Researcher: The target is a bacterial HPr family phosphocarrier protein: MEHITESVLIQNKFGLHARAASVFVHTAARFSSEIKIGRNGDNDFVNGKSILGVLCMAVSPGNKIIIRAIGKDARVAMDALIELVNNKFGEEE

The starting design is a 67-residue minibinder: SIEARIARLKRMRRSLKAQLEELKEFYEEAVENILDEAPMFGSTVEELEEIIEQIEEEIEELEEALQ

Predicted structure:
């Protein structure tokens, strides 16, 4: 069982708002691994497959988030989530 | 305290309702333009509506407990 932790910068214009949060949650839900997400420097992590958890983090652009993936497909899940964030959740800005 | 928890839940409800309205706009646009992502937005709208209903129920229970 793999346990992977990565940091990534939120760069889209509106941050982890309703649309981006929905895309993140649904992308994470495609994988069997447990996905946790937290603010950089924070000890509190939320379920990355929970729209409530992700929205309550209220992450603005320019801030880093920490993603933890635990499970058999953790690397594939992490790579997909990092690419999604780096591609600004498919948003133009 | 119960009052503090009620206040926190009401702030959360207000924030989530605002985001729900924004998400509904994205969903309606996705449906109108026949975008592949429309079902995803629809599913999230439904989940968020359920979460908001649960928050409203908890607020009512806590306010009743203050009586």
């Amino acid at each position: 069982m793999e346990h992977i932790t990565e940091s990534v910068l939120i760069q889209n214009k509106f941050g982890l708002h309703a649309r981006a949060a929905s895309v993140f949650v649904h992308t994470a839900a495609r994988f069997s691994s447990e996905i946790k997400i937290g603010r950089n420097g924070d000890n509190d992590f939320v379920n990355g497959k929970s729209i409530l958890g992700v929205l309550c983090m209220a992450v603005s652009p320019g801030n880093k988030i920490i993603i933890r993936a635990i499970g058999k497909d953790a690397r594939v899940a992490m790579d997909a989530l990092i690419e999604l964030v780096n591609n600004k959740f498919g948003e133009e800005e | 305290s119960i009052e503090a928890r009620i206040a926190r839940l009401k702030r959360m409800r207000r924030s989530l309702k605002a985001q729900l309205e924004e998400l509904k706009e994205f969903y309606e646009e996705a449906v109108e333009n026949i975008l592949d992502e429309a079902p995803m937005f629809g599913s999230t709208v439904e989940e968020l509506e359920e979460i908001i209903e649960q928050i409203e129920e908890e607020i009512e229970e806590l306010e009743e407990a203050l009586q």

How do they sit together?

Modeller: All the structures and outcomes here are computed, not measured. Two binder helices lie against a mostly helical site. On the first, Met12, Leu16 and Gln19 cover the target's Leu52, Leu55 and Cys56, while Glu22, Leu23 and Phe26 meet its His17, Ala18 and Arg19. The second runs from a salt bridge with target Arg19, past target Ser22 and His26, to the same two leucines.

Researcher: What do F26L and T44I do together? Binder Phe26 touches target His17 and Arg19; Thr44 hydrogen-bonds to target Ser22 and touches target Ile51.

Modeller: The variant ranks about level with the start. Leu26 keeps only Arg19, Ile44 keeps both neighbours without the hydrogen bond, and binder Glu22 gains target Ala18. The lost bond seems dispensable here.

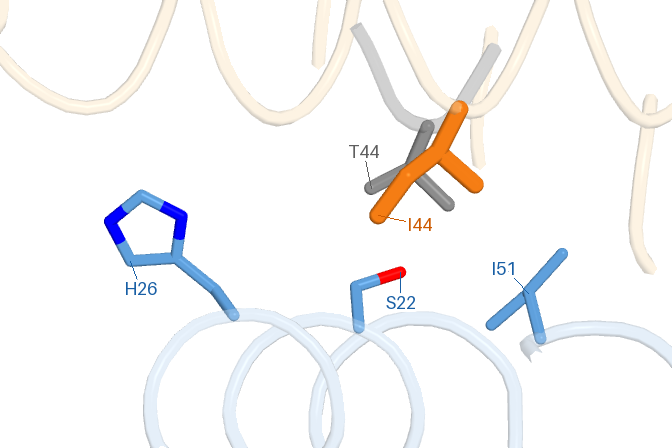
T44I beside target Ser22, His26 and Ile51, with the old side chain gray, the new orange and the target blue. The close-ups each come from a single predicted structure, whose polar contacts are dashed; only those that persist from model to model count as bonds in the text.

Researcher: And M40I? Binder Met40 rests on target Val23 and His26.

Modeller: Predicted binding hardly moves. Ile40 keeps His26 but loses Val23, and binder Glu22 again reaches target Ala18. A shorter hydrophobic side chain apparently suffices.

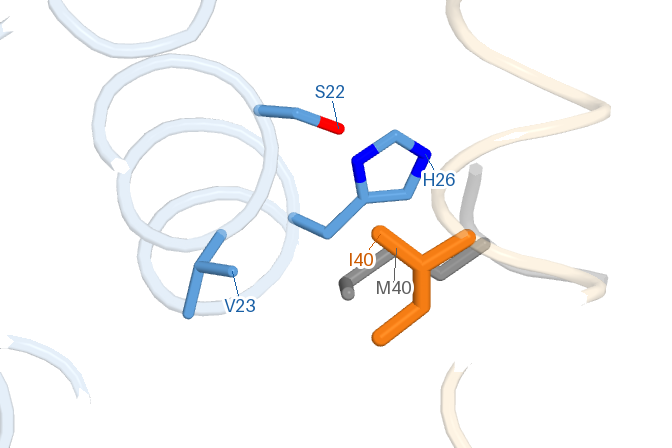
M40I with target Ser22, Val23 and His26.

Researcher: What about Q19I, M40Q, S43Y and T44Q? On the target, the first position touches Leu55, the second Val23 and His26, the third just grazes His26, and the fourth meets Ser22 and Ile51.

Modeller: They are expected to reduce affinity sharply, and the binder cannot be placed reliably. Polar glutamines may suit these partly hydrophobic surroundings poorly, but no single change can be blamed.

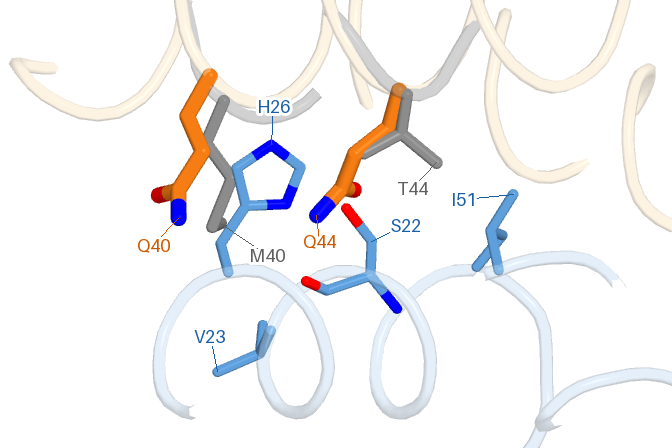
T44Q and M40Q overlaid on the earlier pose, with target Ser22, Val23, His26 and Ile51.

Researcher: How about L23K, F26Y, M40L and I51M? Binder Leu23 touches target Ala18 and binder Ile51 touches target Leu52, with Phe26 and Met40 placed as before.

Modeller: This ranks far worse than the start, with no dependable arrangement. A charged lysine against the alanine is one plausible cause.

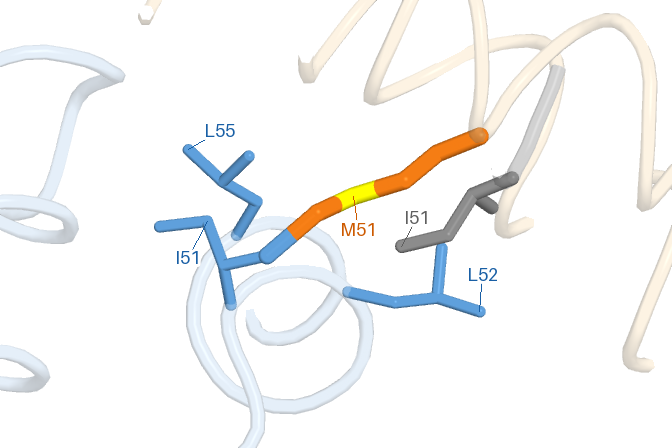
Binder change I51M with target Ile51, Leu52 and Leu55.

Researcher: And E25G, where binder Glu25 has no lasting target contact?

Modeller: The ranking is essentially unchanged. Glycine makes no steady contact either.

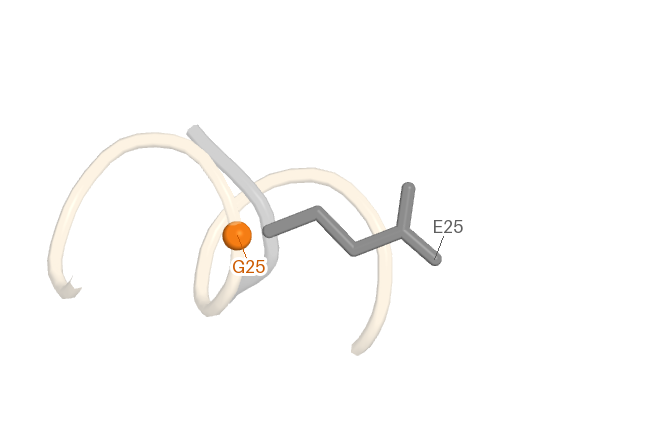
E25G, with no target residue near enough to draw.

Researcher: What about F26Y alone, at the ring touching target His17 and Arg19?

Modeller: Expected affinity is similar, so the start remains the running best. Tyr26 keeps Arg19 but not His17, and its hydroxyl seems to add little.

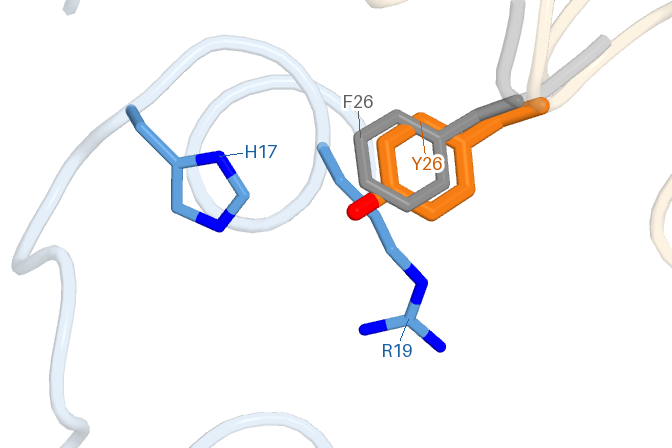
F26Y with target His17 and Arg19.

Researcher: How do E22Q, L23M, F26Q and E47N fare? Binder Glu22 hydrogen-bonds to target His17, Leu23 touches target Ala18, Phe26 meets target His17 and Arg19, and Glu47 leans on target Ile51.

Modeller: Together they are predicted to impair binding severely, leaving the binder's placement uncertain. Three changes cluster around target residues 17 to 19 and may disturb the fit there, though their effects cannot be separated.

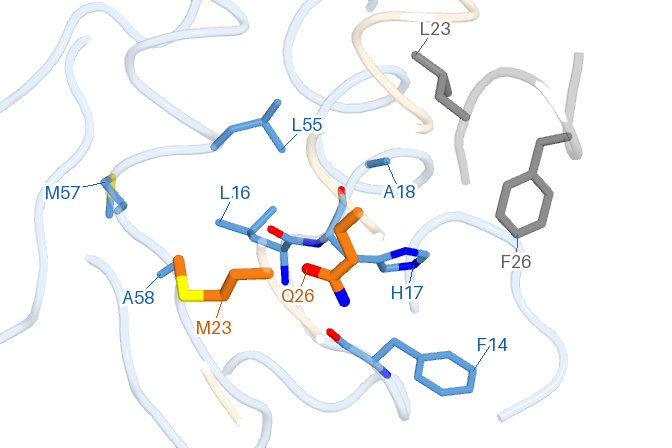
L23M and F26Q overlaid on the earlier pose, with target Phe14, Leu16, His17, Ala18, Leu55, Met57 and Ala58.

Researcher: What does S15M do? Binder Ser15 has no consistent partner on the target.

Modeller: It is predicted to improve binding, and the variant becomes the running best. Met15 reaches target Cys56. Its longer, nonpolar side chain probably extends the hydrophobic contact across a gap serine cannot span.

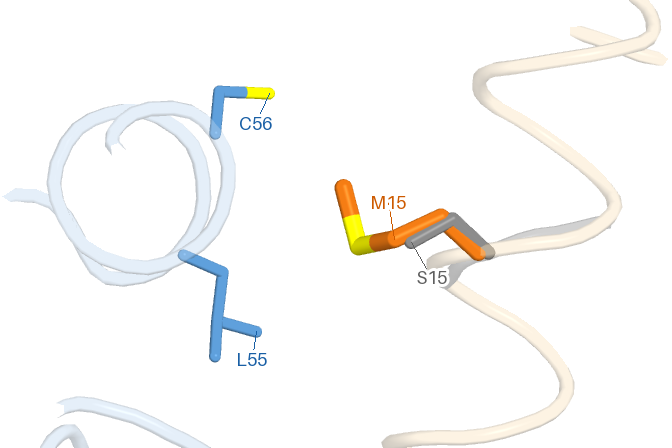
S15M with target Leu55 and Cys56.

Researcher: And adding Q19W and E22S? Binder Gln19 now hydrogen-bonds to the backbone of target Ala18 and touches both Ala18 and Leu55. Glu22 bonds to target His17 and also touches Ala18.

Modeller: The pair ranks far below the running best, and no trustworthy complex emerges. Tryptophan may be too bulky for the space, or serine too short to reach the histidine.

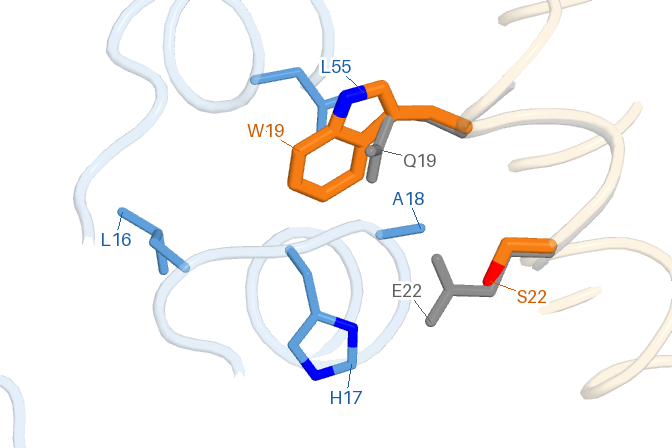
Q19W and E22S with target Leu16, His17, Ala18 and Leu55.

Researcher: What about E25G, F26Y, M40I and S43A together? Binder Phe26 touches target Arg19, and Met40 target Val23 and His26; Glu25 and Ser43 have no regular partners.

Modeller: This set is expected to enhance affinity, and all four changes join Met15 in the running best. Tyr26 keeps Arg19, Ile40 keeps only His26, and Gly25 and Ala43 remain unengaged. Binder Met12 loses target Cys56, and binder Leu16 loses target Leu55, so the contacts do not explain the gain. Alanine favours helices, but S43A is never seen alone, and the three individually neutral changes might act together.

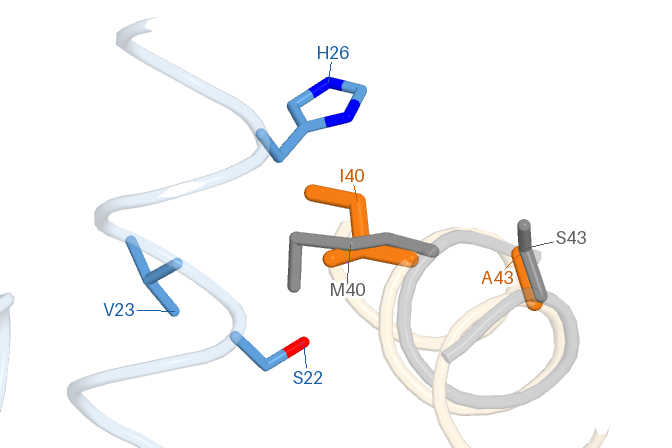
M40I and S43A with target Ser22, Val23 and His26.

Researcher: How about E37D and I40F? Binder Glu37 forms the salt bridge with target Arg19, and Ile40 rests on target His26.

Modeller: Predicted affinity drops steeply. Yet Asp37 keeps the bridge, and Phe40 keeps His26 while adding a backbone hydrogen bond to target Ser22. The contacts give no clear reason; the shorter acid or larger ring might strain the fit.

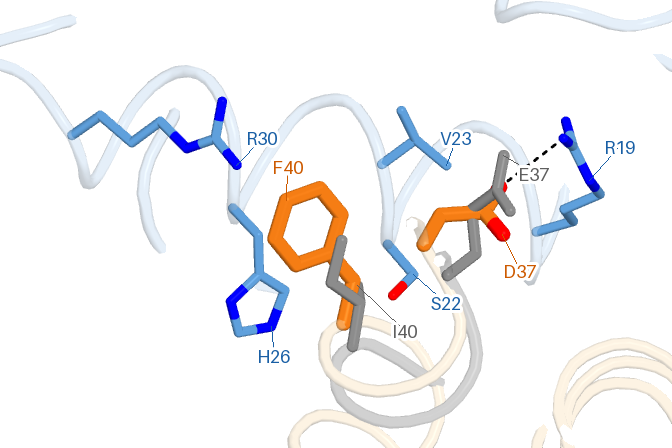
I40F and E37D with target Arg19, Ser22, Val23, His26 and Arg30.

Researcher: And R5E with E58A? Neither binder Arg5 nor Glu58 has a lasting target contact.

Modeller: The variant ranks better and takes over as the running best. Neither new residue engages the target, so any benefit is presumably indirect, perhaps through charge distribution or helix stability.

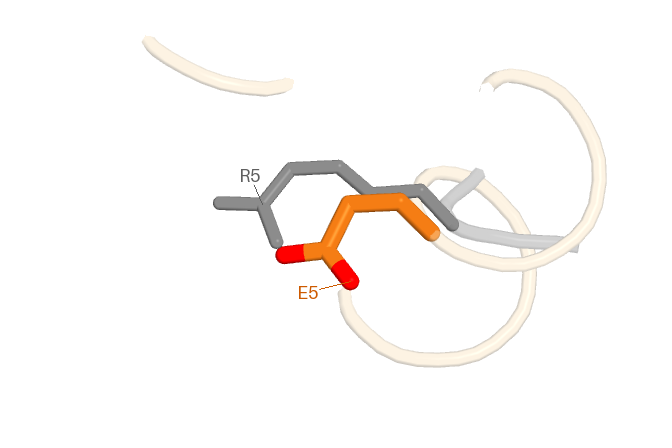
R5E, with no target residue close enough to show.

Researcher: What does L48K do? Binder Leu48 lies against target Ile51 and Leu55.

Modeller: It is expected to reduce affinity greatly, and the binder finds no reliable position. The likely cost is putting a charge against two hydrophobic side chains.

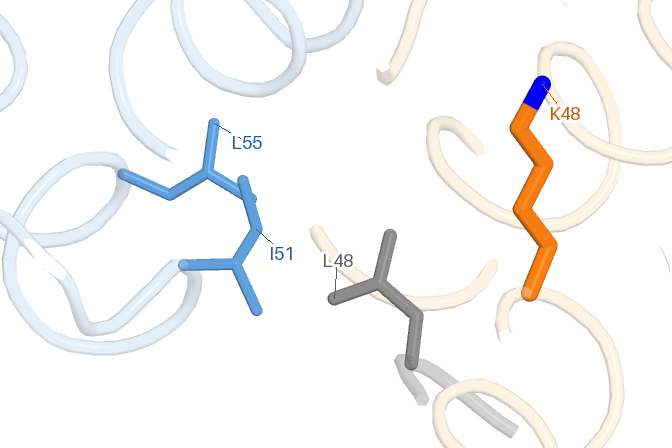
L48K overlaid on the earlier pose, with target Ile51 and Leu55.

Researcher: And Q19D? Binder Gln19 still bonds to the backbone of target Ala18 and touches Ala18 and Leu55.

Modeller: That ranks far worse. Asp19 retains only Leu55; binder Glu22 gains target Ala18, and Tyr26 loses a contact it has with target His17 in the running best. Aspartate is shorter and lacks glutamine's hydrogen-bond donor, which probably costs the backbone bond.

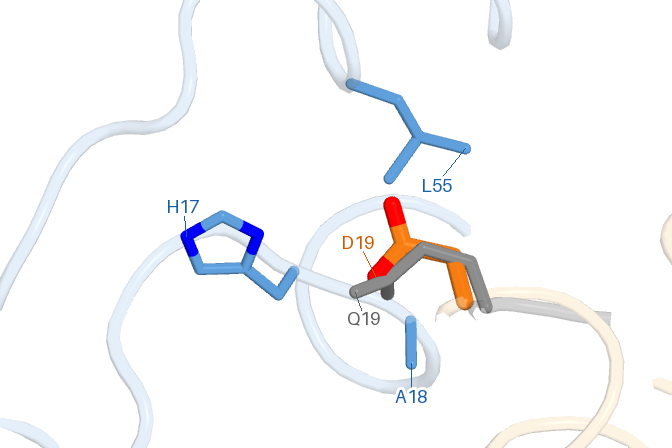
Q19D with target His17, Ala18 and Leu55.

Researcher: What about L23F and Y26L? Binder Leu23 sits on target Ala18, and Tyr26 on target His17 and Arg19.

Modeller: They are predicted to impair binding heavily, with no convincing placement. Leucine at 26 is tolerated in an earlier variant, so crowding by Phe23 is the likelier cause, though it is not isolated.

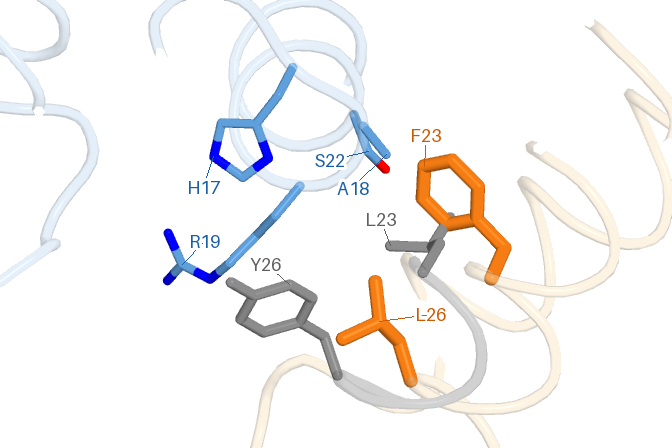
L23F and Y26L with target His17, Ala18, Arg19 and Ser22.

Researcher: And L23I alone, at that same contact with target Ala18?

Modeller: Expected affinity falls a long way. Ile23 still touches Ala18, as binder Glu22 now does too. But target His17 loses its bond to Glu22 and its contact with Tyr26, and binder Glu47 leaves target Ile51. Branching nearer the backbone may shift how the binder sits.

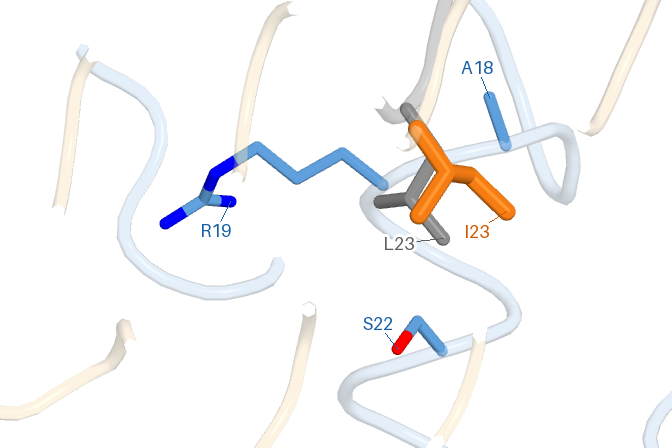
L23I with target Ala18, Arg19 and Ser22.

Researcher: How do I40M and F41Y fare? Binder Ile40 now touches target Ser22 and His26, and Phe41 target Arg19 and Val23.

Modeller: The variant ranks worse. Met40 trades Ser22 for Val23, while Tyr41 keeps Arg19, adds a hydrogen bond to it and loses Val23. Methionine and isoleucine rank alike at 40 in the starting design, which suggests, without proving, that the more polar ring is responsible.

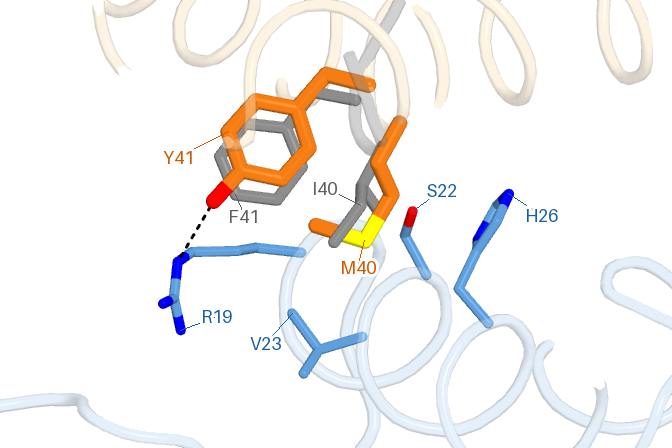
F41Y and I40M with target Arg19, Ser22, Val23 and His26.

Researcher: Which design is best overall?

Modeller: The one carrying R5E, S15M, E25G, F26Y, M40I, S43A and E58A. It ranks far better than the start, with a confidently predicted interface.

Its sequence is: SIEAEIARLKRMRRMLKAQLEELKGYYEEAVENILDEAPIFGATVEELEEIIEQIEEAIEELEEALQ

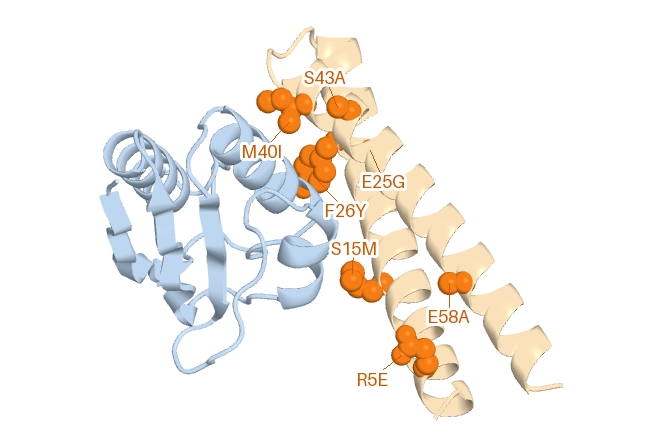
The final complex, with the target pale blue, the binder pale orange and side chains that differ from the start as orange spheres.

Researcher: What does this target want from a binder?

Modeller: The predictions favour hydrophobic cover for target Ile51, Leu52, Leu55 and Cys56, supplied by binder Met12, Met15, Leu16, Leu48 and Ile51. Around target His17 and Ala18 they favour a precise fit: hydrogen bonds from binder Gln19 and Glu22, and leucine at 23. Binder Phe41 spans target Arg19 and Val23, and a medium-sized hydrophobic residue at 40 suits target His26. Binder positions 26 and 44 look more forgiving, accepting a ring or leucine at the first and threonine or isoleucine at the second.

The predictions argue against lysine at 48, aspartate at 19 and even isoleucine at 23. Less certainly, because these come with other changes, they disfavour large rings at 19, 23 and 40, and tyrosine at 41.